Side-chain preferences of a nanobody against the toxin RelE

The target was RelE, the toxin of a bacterial addiction module. The site on it combined strand residues, both acidic and hydrophobic, with several largely polar loops and a small contribution from a helix.

Target sequence: MIINYTKIAISDLASLPKELQKRIARKMRFYAETKNPLRFAEQLTNYKDADFRFRIGEYRVMFDVVNNSIFILSIKHRKEAYK

Starting nanobody: QVQLVETGGGLVQPGGSLRLSCTASGFDIDDFLMNWVRQAPGKGLEWLSGIRSERDRIYYADSVKGRFTISRDNAKNTLYLQMNSLQPDDTAVYFCAKGSFNYYGGYLTSAGAIWGQGTQVTVSS

Computed backbone of the complex, before any changes:
């Protein structure tokens, strides 16, 4: 699956320390090379922020799936995902 | 009690236009990813367009980009598809759907999507 980042997701990523940016980028590259990356995702039934999330350390990568592509909507710390 | 009802289909000549409507009940379309999907005779499902209302994130398949426009009216809880420059290959049943879609094994699938019953669009001279 192709992974695309929204402007908000790019801004969220850029706001993180460089080491976290690298860690998230490495994990997202692993997901992009996987035939079914959704097996690593949690489906978020009835959440208005996104349909899915990946968990990467303390962070949640929020996304939708659109036409066989992943669209990263935001990157949130786990404490912020409960707000 | 969640329901999606598509309307606005019909017979149109090549080059013509139609506007499809999808009225939702049991949830607010403003809160979720909403889509248009179609199925042509003897073919699989084809994803066309999607909208997530936050910051109007709008997506189109290449096959319809520039001809079709997705929009919504949150006050009426209604999703729209404006279809212009219609051709015979656009003949299909058109569905609106809540949720995410991907292709698996060449087939469009959904993870828990909610669908309407569809509306027939026929483009013929």
């Amino acid at each position: 699956m192709i992974i695309n980042y929204t402007k908000i997701a790019i801004s969220d990523l850029a706001s993180l320390p460089k080491e976290l940016q690298k860690r998230i980028a490495r994990k997202m590259r692993f997901y992009a090379e996987t035939k079914n990356p959704l097996r690593f995702a949690e489906q978020l039934t009835n959440y208005k922020d996104a349909d899915f999330r990946f968990r990467i350390g303390e962070y949640r990568v929020m996304f939708d799936v659109v036409n066989n592509s992943i669209f990263i909507l935001s990157i949130k710390h786990r404490k912020e995902a409960y707000k | 009690q969640v329901q999606l009802v598509e309307t606005g289909g019909g017979l149109v000549q090549p080059g013509g236009s139609l506007r499809l409507s999808c009225t939702a009940s049991g949830f607010d379309i403003d809160d979720f990813l909403m889509n248009w999907v179609r199925q042509a005779p003897g073919k699989g499902l084809e994803w066309l367009s999607g909208i997530r209302s936050e910051r109007d994130r709008i997506y189109y398949a290449d096959s319809v980009k520039g001809r079709f426009t997705i929009s919504r009216d949150n006050a009426k809880n209604t999703l729209y598809l404006q279809m212009n420059s219609l051709q015979p290959d656009d003949t299909a049943v058109y569905f609106c759907a809540k949720g995410s879609f991907n292709y698996y094994g060449g087939y469009l699938t959904s993870a828990g999507a909610i669908w309407g019953q569809g509306t027939q669009v026929t483009v013929s001279s």

Every structure and outcome described here was computed, and none was measured at the bench. Residues are numbered sequentially along each chain, without an antibody numbering scheme.

In the starting model, the nanobody's Arg52 paired with the target's Asp51 and Asp64, while its Leu33, Trp47 and Tyr59 gathered around the target's Val66. Its third binding loop, CDR3, ran alongside target residues Val65 to Asn68 and made backbone hydrogen bonds there. Each mutant carried a single edit and was compared with the parent sequence, meaning the best design up to that point.

The first mutant, with valine in place of Tyr103 in CDR3, was classed as neutral for predicted affinity. The tyrosine had rested against the target's loop residues Asn67 and Asn68. The valine mutant could not be placed reliably, so its contacts were unknown, but the tie suggested that the ring contributed little in this background. The parent sequence kept its tyrosine.

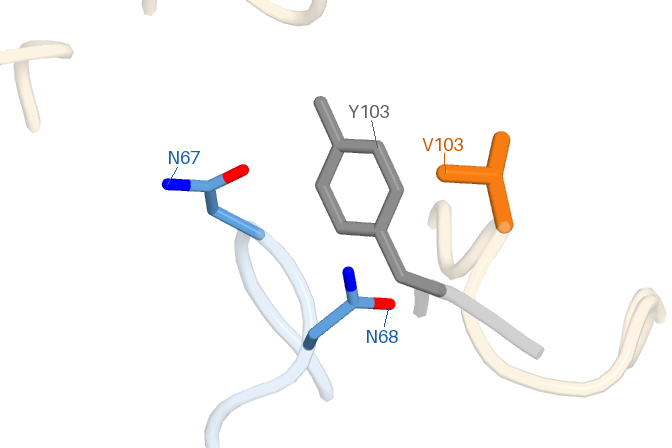
Valine in place of Tyr103 beside target Asn67 and Asn68, with the old side chain in gray, the new one in orange and the target's residues in blue. Each close-up shows one of several predicted models, with close polar atoms joined by dashes; the text goes by what most predictions agree on, which may be fewer bonds.

Carrying alanine in place of Leu33 in CDR1, the binder was predicted to attach less firmly. The leucine had lain against Asp64 and Val66 on a target strand. No trustworthy pose emerged for the mutant, although a lone methyl group would presumably fall short of that surface. The edit was dropped.

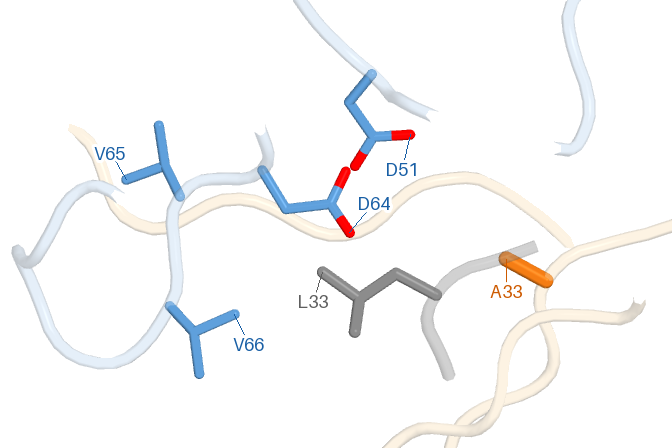
Alanine in place of Leu33, with target Asp51, Asp64, Val65 and Val66.

With glycine in place of Leu33, the computed interface was likely worse than that of the parent sequence. Glycine left no side chain to cover the target's Val66, and it may also have loosened the binder's backbone. Both explanations were inferences, because the mutant's position on the target was uncertain. Leucine stayed.

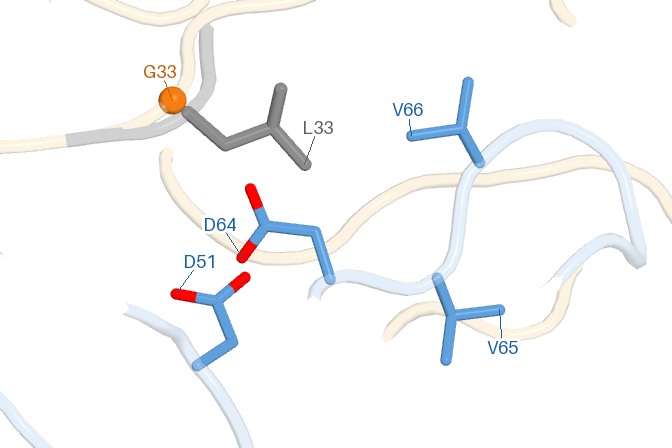
Glycine in place of Leu33, laid onto the earlier design's pose, with target Asp51, Asp64, Val65 and Val66.

For asparagine in place of Arg52 in CDR2, binding was expected to fall. The arginine had formed salt bridges with the target's Asp51 and Asp64, donated a hydrogen bond to the backbone of Lys48, and touched Ala50 and Leu73. The mutant gave no dependable geometry, but a short, neutral amide seemed a poor substitute for a long cation serving neighbouring carboxylates. It was not carried forward.

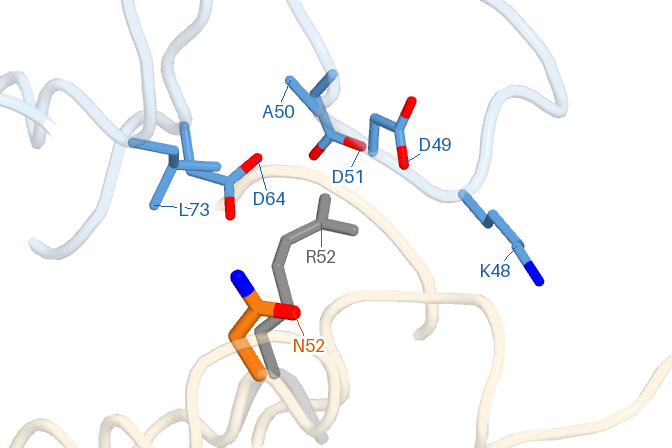
Asparagine in place of Arg52, laid onto the earlier design's pose, with target residues including Lys48, Asp51, Asp64 and Leu73.

With phenylalanine in place of Leu33, the binder was predicted to grip the target worse. The position remained hydrophobic, so that property alone was apparently not enough. A broad, rigid ring may have fitted badly where leucine met the target's Asp64 and Val66, though the model was too uncertain to show a clash. The parent sequence was unchanged.

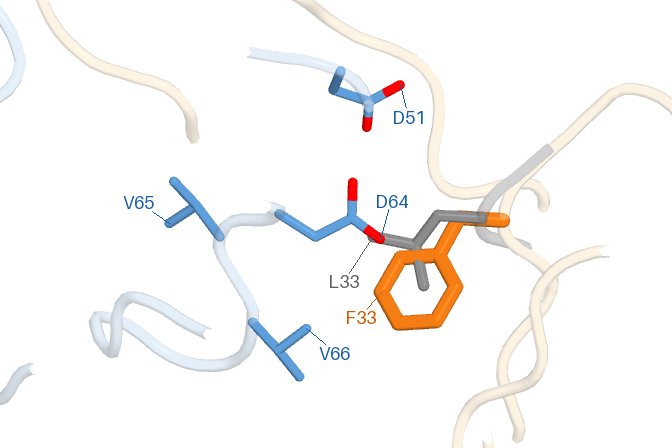
Phenylalanine in place of Leu33, with target Asp51, Asp64, Val65 and Val66.

The mutant with valine in place of Arg52 was predicted to be affinity-reducing and was set aside. Valine could in principle have offered some nonpolar contact to the target's Leu73, but its side chain had no charge for Asp51 and Asp64 and no donor for the Lys48 backbone. In the absence of a reliable pose, losing that polar network was the likeliest explanation.

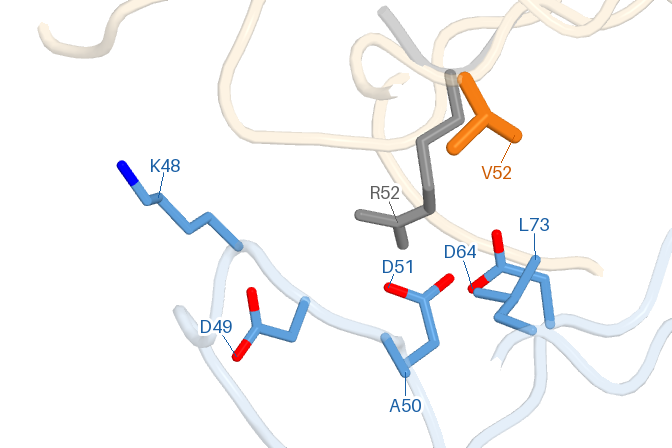
Valine in place of Arg52, laid onto the earlier design's pose, with target residues including Lys48, Asp51, Asp64 and Leu73.

Carrying arginine in place of Ser100 in CDR3, the nanobody was expected to hold on less firmly. The serine had sat against the target's Asp51 and Val65, hydrogen bonding to Asp51 through both backbone and side chain, and to the backbone of Val65 as well. The arginine mutant had no well-defined placement. Despite the acid nearby, it was probably too bulky for a spot that suited a small hydroxyl, and serine was retained.

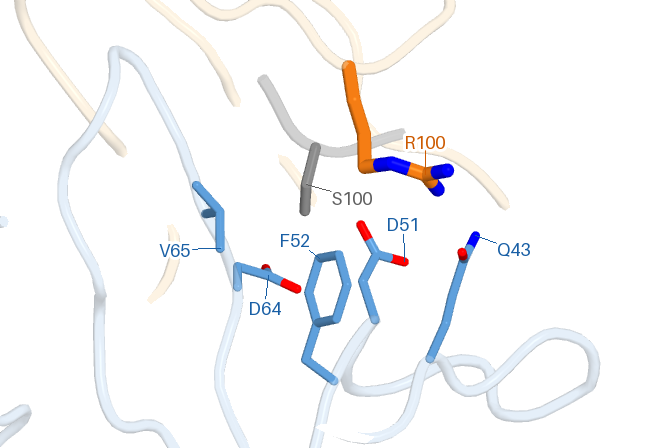
Arginine in place of Ser100, with target Gln43, Asp51, Phe52, Asp64 and Val65.

The modelled interface with methionine in place of Leu33 was probably poorer than that of the parent sequence. Methionine is close to leucine in size but unbranched and more flexible, so it may have settled less well against the target's Asp64 and Val66. Its contacts could not be established, and the edit was left behind.

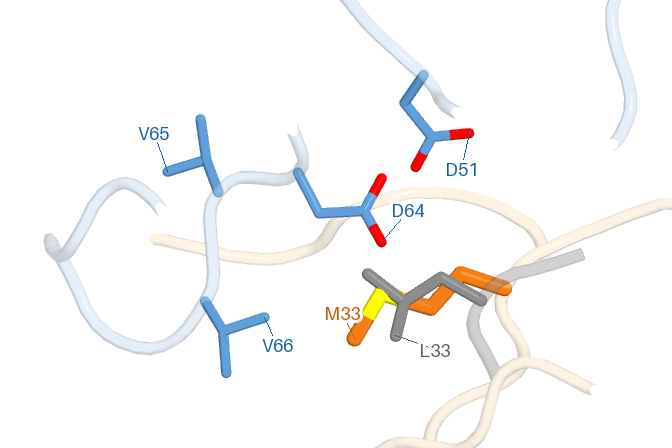
Methionine in place of Leu33, with target Asp51, Asp64, Val65 and Val66.

For isoleucine in place of Leu33, the prediction was a fall in binding. The edit merely moved the branch point closer to the backbone, yet no convincing complex resulted. Since smaller, larger and similarly sized replacements had all ranked lower, the target surface at Asp64 and Val66 appeared to favor the particular shape of leucine, which remained.

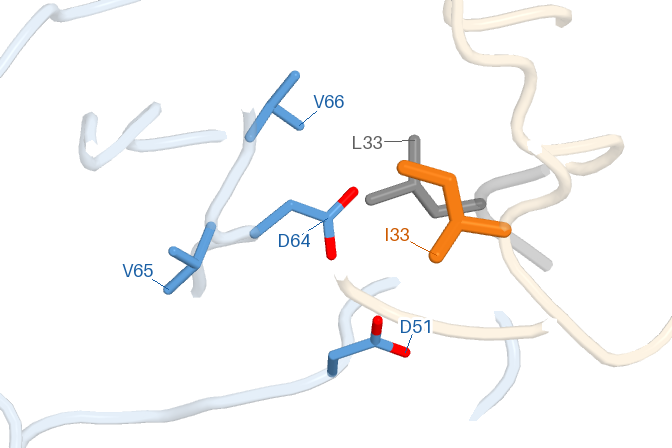
Isoleucine in place of Leu33, with target Asp51, Asp64, Val65 and Val66.

With tryptophan in place of Asn102 in CDR3, the binder was predicted to grip the target better. The asparagine had touched only the target's Val65. The indole kept that contact and extended to Met1, to Leu38 on a helix and to Phe52 on a strand. Covering this hydrophobic patch, most of which the small amide had not reached, plausibly accounted for the gain. This mutant became the parent sequence.

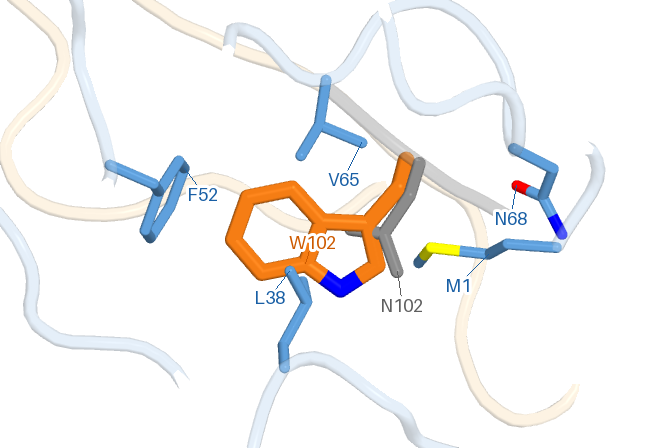
Tryptophan in place of Asn102, with target Met1, Leu38, Phe52, Val65 and Asn68.

The mutant with lysine in place of Ser100 was classed as strongly reducing predicted affinity. It could not be positioned with any confidence, but a long amine was unlikely to reproduce the serine's close hydrogen bonds to the target's Asp51 and Val65. As with arginine, fit seemed to matter more here than complementary charge, and the edit was discarded.

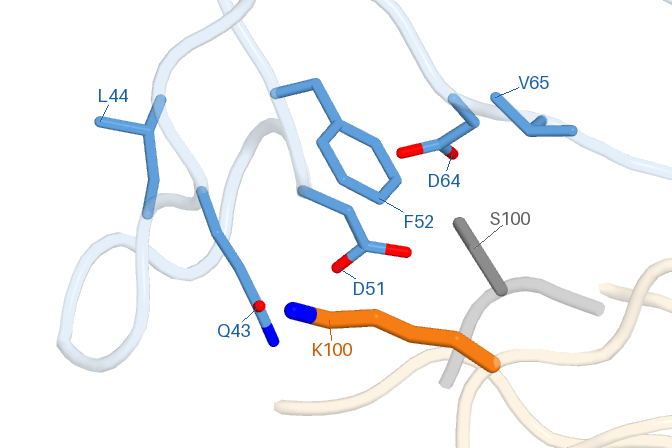
Lysine in place of Ser100, with target residues including Asp51, Phe52, Asp64 and Val65.

Carrying proline in place of Ala111 in CDR3, the binder was predicted to attach much more firmly. In the parent sequence, the alanine had leaned on the target's Gln43 and hydrogen bonded to it through the backbone. Proline kept only the hydrogen bond, while elsewhere the binder's Arg57 gained one to the target's Thr6. The local contacts did not explain so large a gain. One possibility was that proline, whose ring restricts backbone rotation, held CDR3 nearer its bound shape. Pro111 joined Trp102 in the parent sequence.

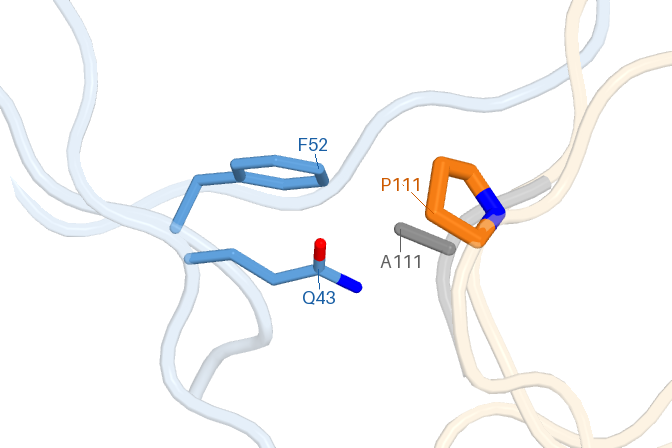
Proline in place of Ala111, with target Gln43 and Phe52.

With tyrosine in place of Trp102, the computed interface was likely far worse than that of the parent sequence. Tyrosine still reached the target's Met1, Leu38 and Val65, but it lost Phe52 and Asn68, both of which tryptophan touched in this background. The bond from the binder's Arg57 to the target's Thr6 also disappeared, and a new contact between binder Tyr104 and target Asn36 evidently did not compensate. The smaller ring seemed to cover too little of the patch, and tryptophan was kept.

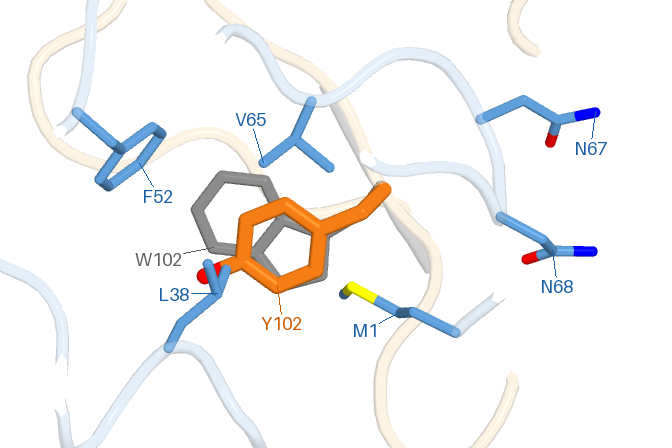
Tyrosine in place of Trp102, with target Met1, Leu38, Phe52, Val65, Asn67 and Asn68.

For glutamate in place of Phe101 in CDR3, binding was expected to fall sharply. The phenylalanine had engaged the target through backbone-to-backbone hydrogen bonds with Val65 and Asn67, which glutamate could in principle also make. The mutant yielded no reliable complex, so the cause remained open. The edit may have disturbed the loop's shape or brought an unwelcome negative charge toward an acidic site. It was not adopted.

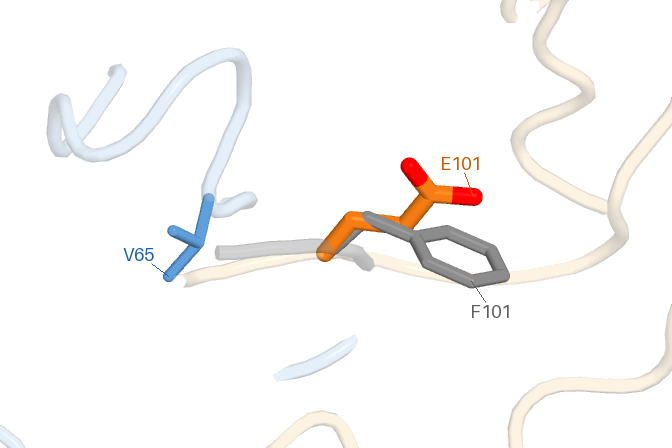
Glutamate in place of Phe101, with target Val65.

With valine in place of Phe101, the binder's predicted grip was far worse. The backbone bond to the target's Asn67 survived, but the one to Val65 was lost, as was the bond between binder Arg57 and target Thr6. Because valine is neutral, charge could not be the whole story at this position. More likely the aromatic ring helped to set a loop conformation that paired well with the target's backbone. Phenylalanine stayed.

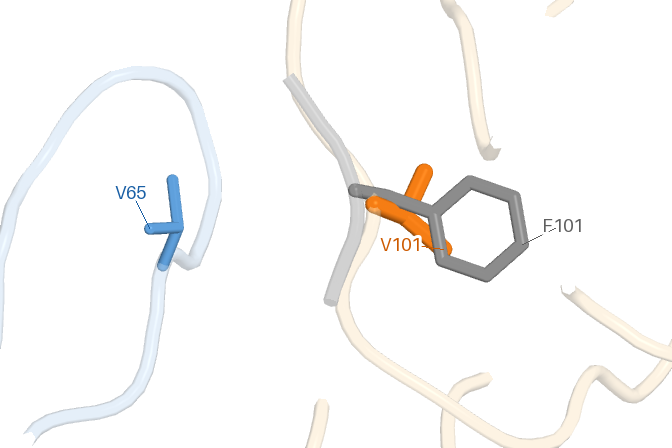
Valine in place of Phe101, with target Val65.

The mutant with phenylalanine in place of Trp102 was computed to be affinity-reducing and was passed over. The ring retained the target's Met1, Leu38, Val65 and Asn68 but missed Phe52, and the binder's Arg57 again lost its bond to the target's Thr6. Neither single-ring replacement reached Phe52, which suggested that the span of the indole mattered. The penalty was milder than for tyrosine, perhaps because phenylalanine kept Asn68 and brought no hydroxyl to a greasy surface.

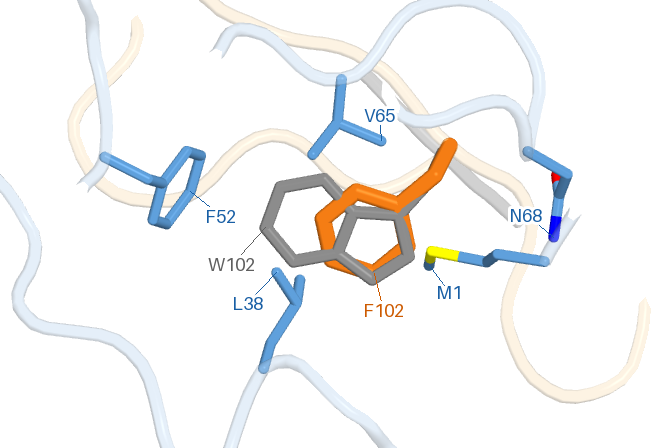
Phenylalanine in place of Trp102, with target Met1, Leu38, Phe52, Val65 and Asn68.

Carrying histidine in place of Arg52, the nanobody was expected to attach far less firmly. Histidine only grazed the target's Asp49, Asp64 and Leu73, and the salt bridges and the bond to the Lys48 backbone were gone. The binder's Glu54 also came close to the like-charged target Asp49. Being shorter and mostly uncharged at neutral pH, histidine probably shared the shortcomings of asparagine and valine. Arginine remained in the parent sequence.

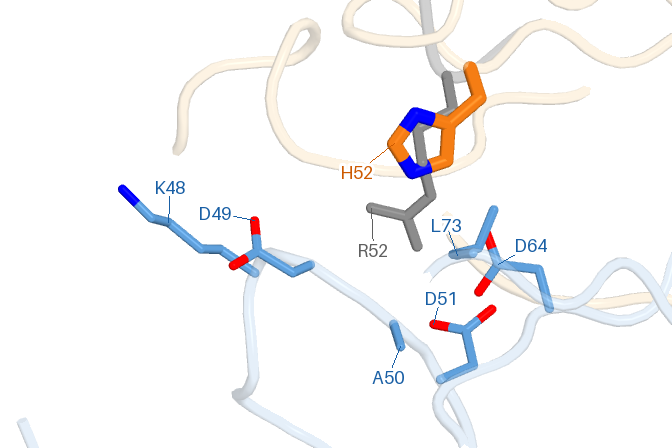
Histidine in place of Arg52, with target Lys48, Asp49, Ala50, Asp51, Asp64 and Leu73.

The modelled interface with lysine in place of Tyr107 in CDR3 was likely better than that of the parent sequence. Neither residue made a persistent contact with the target, so the contacts offered no explanation. An effect on the loop itself, or a long-range attraction to the site's acidic residues, was conceivable but speculative. Lys107 was carried forward with Trp102 and Pro111.

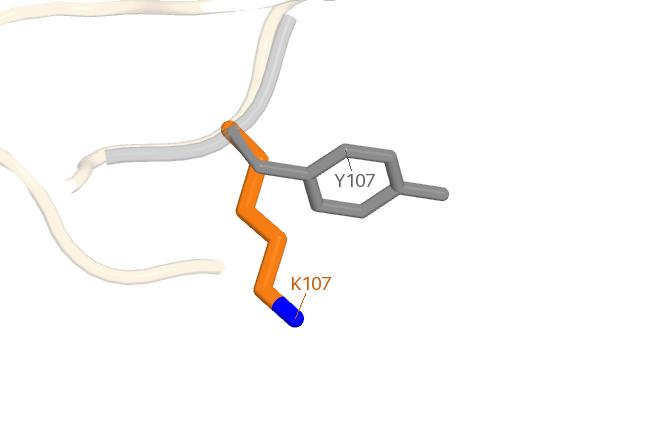
Lysine in place of Tyr107, with no target residue close enough to be drawn.

For histidine in place of Tyr103, binding was expected to hold at about the same level. Both residues hydrogen bonded to the target's Asn68 through their backbone, and an added backbone bond between binder Phe101 and that same asparagine brought no clear benefit. Together with the earlier valine result, this suggested that the side chain at position 103 mattered little. The parent sequence stayed as it was.

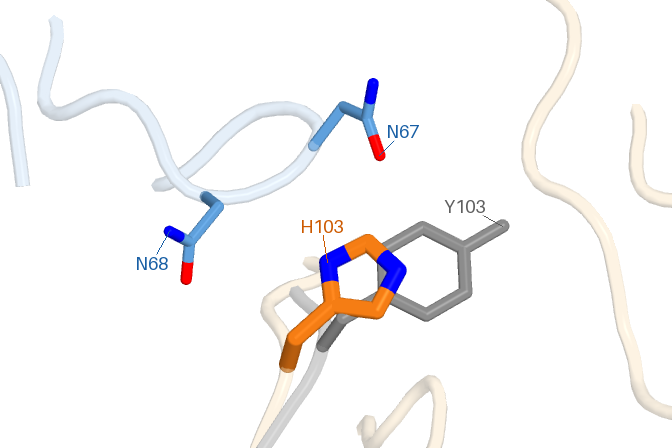
Histidine in place of Tyr103, with target Asn67 and Asn68.

The best-ranked design of the series carried tryptophan in place of Asn102, lysine in place of Tyr107 and proline in place of Ala111, all in CDR3. It was predicted to bind far better than the starting nanobody, and its interface was modelled with confidence.

Final nanobody: QVQLVETGGGLVQPGGSLRLSCTASGFDIDDFLMNWVRQAPGKGLEWLSGIRSERDRIYYADSVKGRFTISRDNAKNTLYLQMNSLQPDDTAVYFCAKGSFWYYGGKLTSPGAIWGQGTQVTVSS

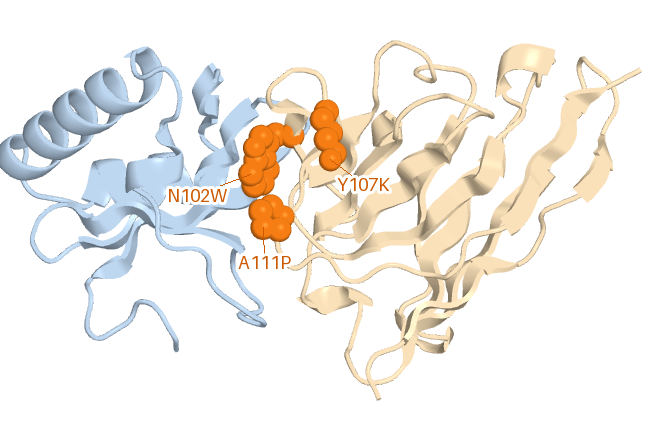
The whole final complex, with the target in pale blue, the binder in pale orange and the side chains that differ from the start as orange spheres.

Overall, the predictions favored a binder that met the acidic and hydrophobic parts of this site with closely fitted side chains. They called for arginine at binder position 52 to bridge the target's Asp51 and Asp64, leucine at 33 against Asp64 and Val66, and a small hydrogen-bonding serine at 100 beside Asp51 and Val65. Further along CDR3, they preferred phenylalanine at 101, where the backbone paired with the target's Val65 and Asn67, and tryptophan at 102 to span the target's Met1, Leu38, Phe52 and Val65. Proline at 111 and lysine at 107 were also favored, apparently for indirect reasons, while position 103 tolerated both replacements tried. Other contacting binder residues, including Trp47, Arg57 and Tyr59, were never varied, so their preferences remained untested. The changes to avoid, according to the predictions, were a shorter, uncharged residue at 52, a different size or branching at 33, a long cation at 100, glutamate or valine at 101, and a smaller side chain at 102.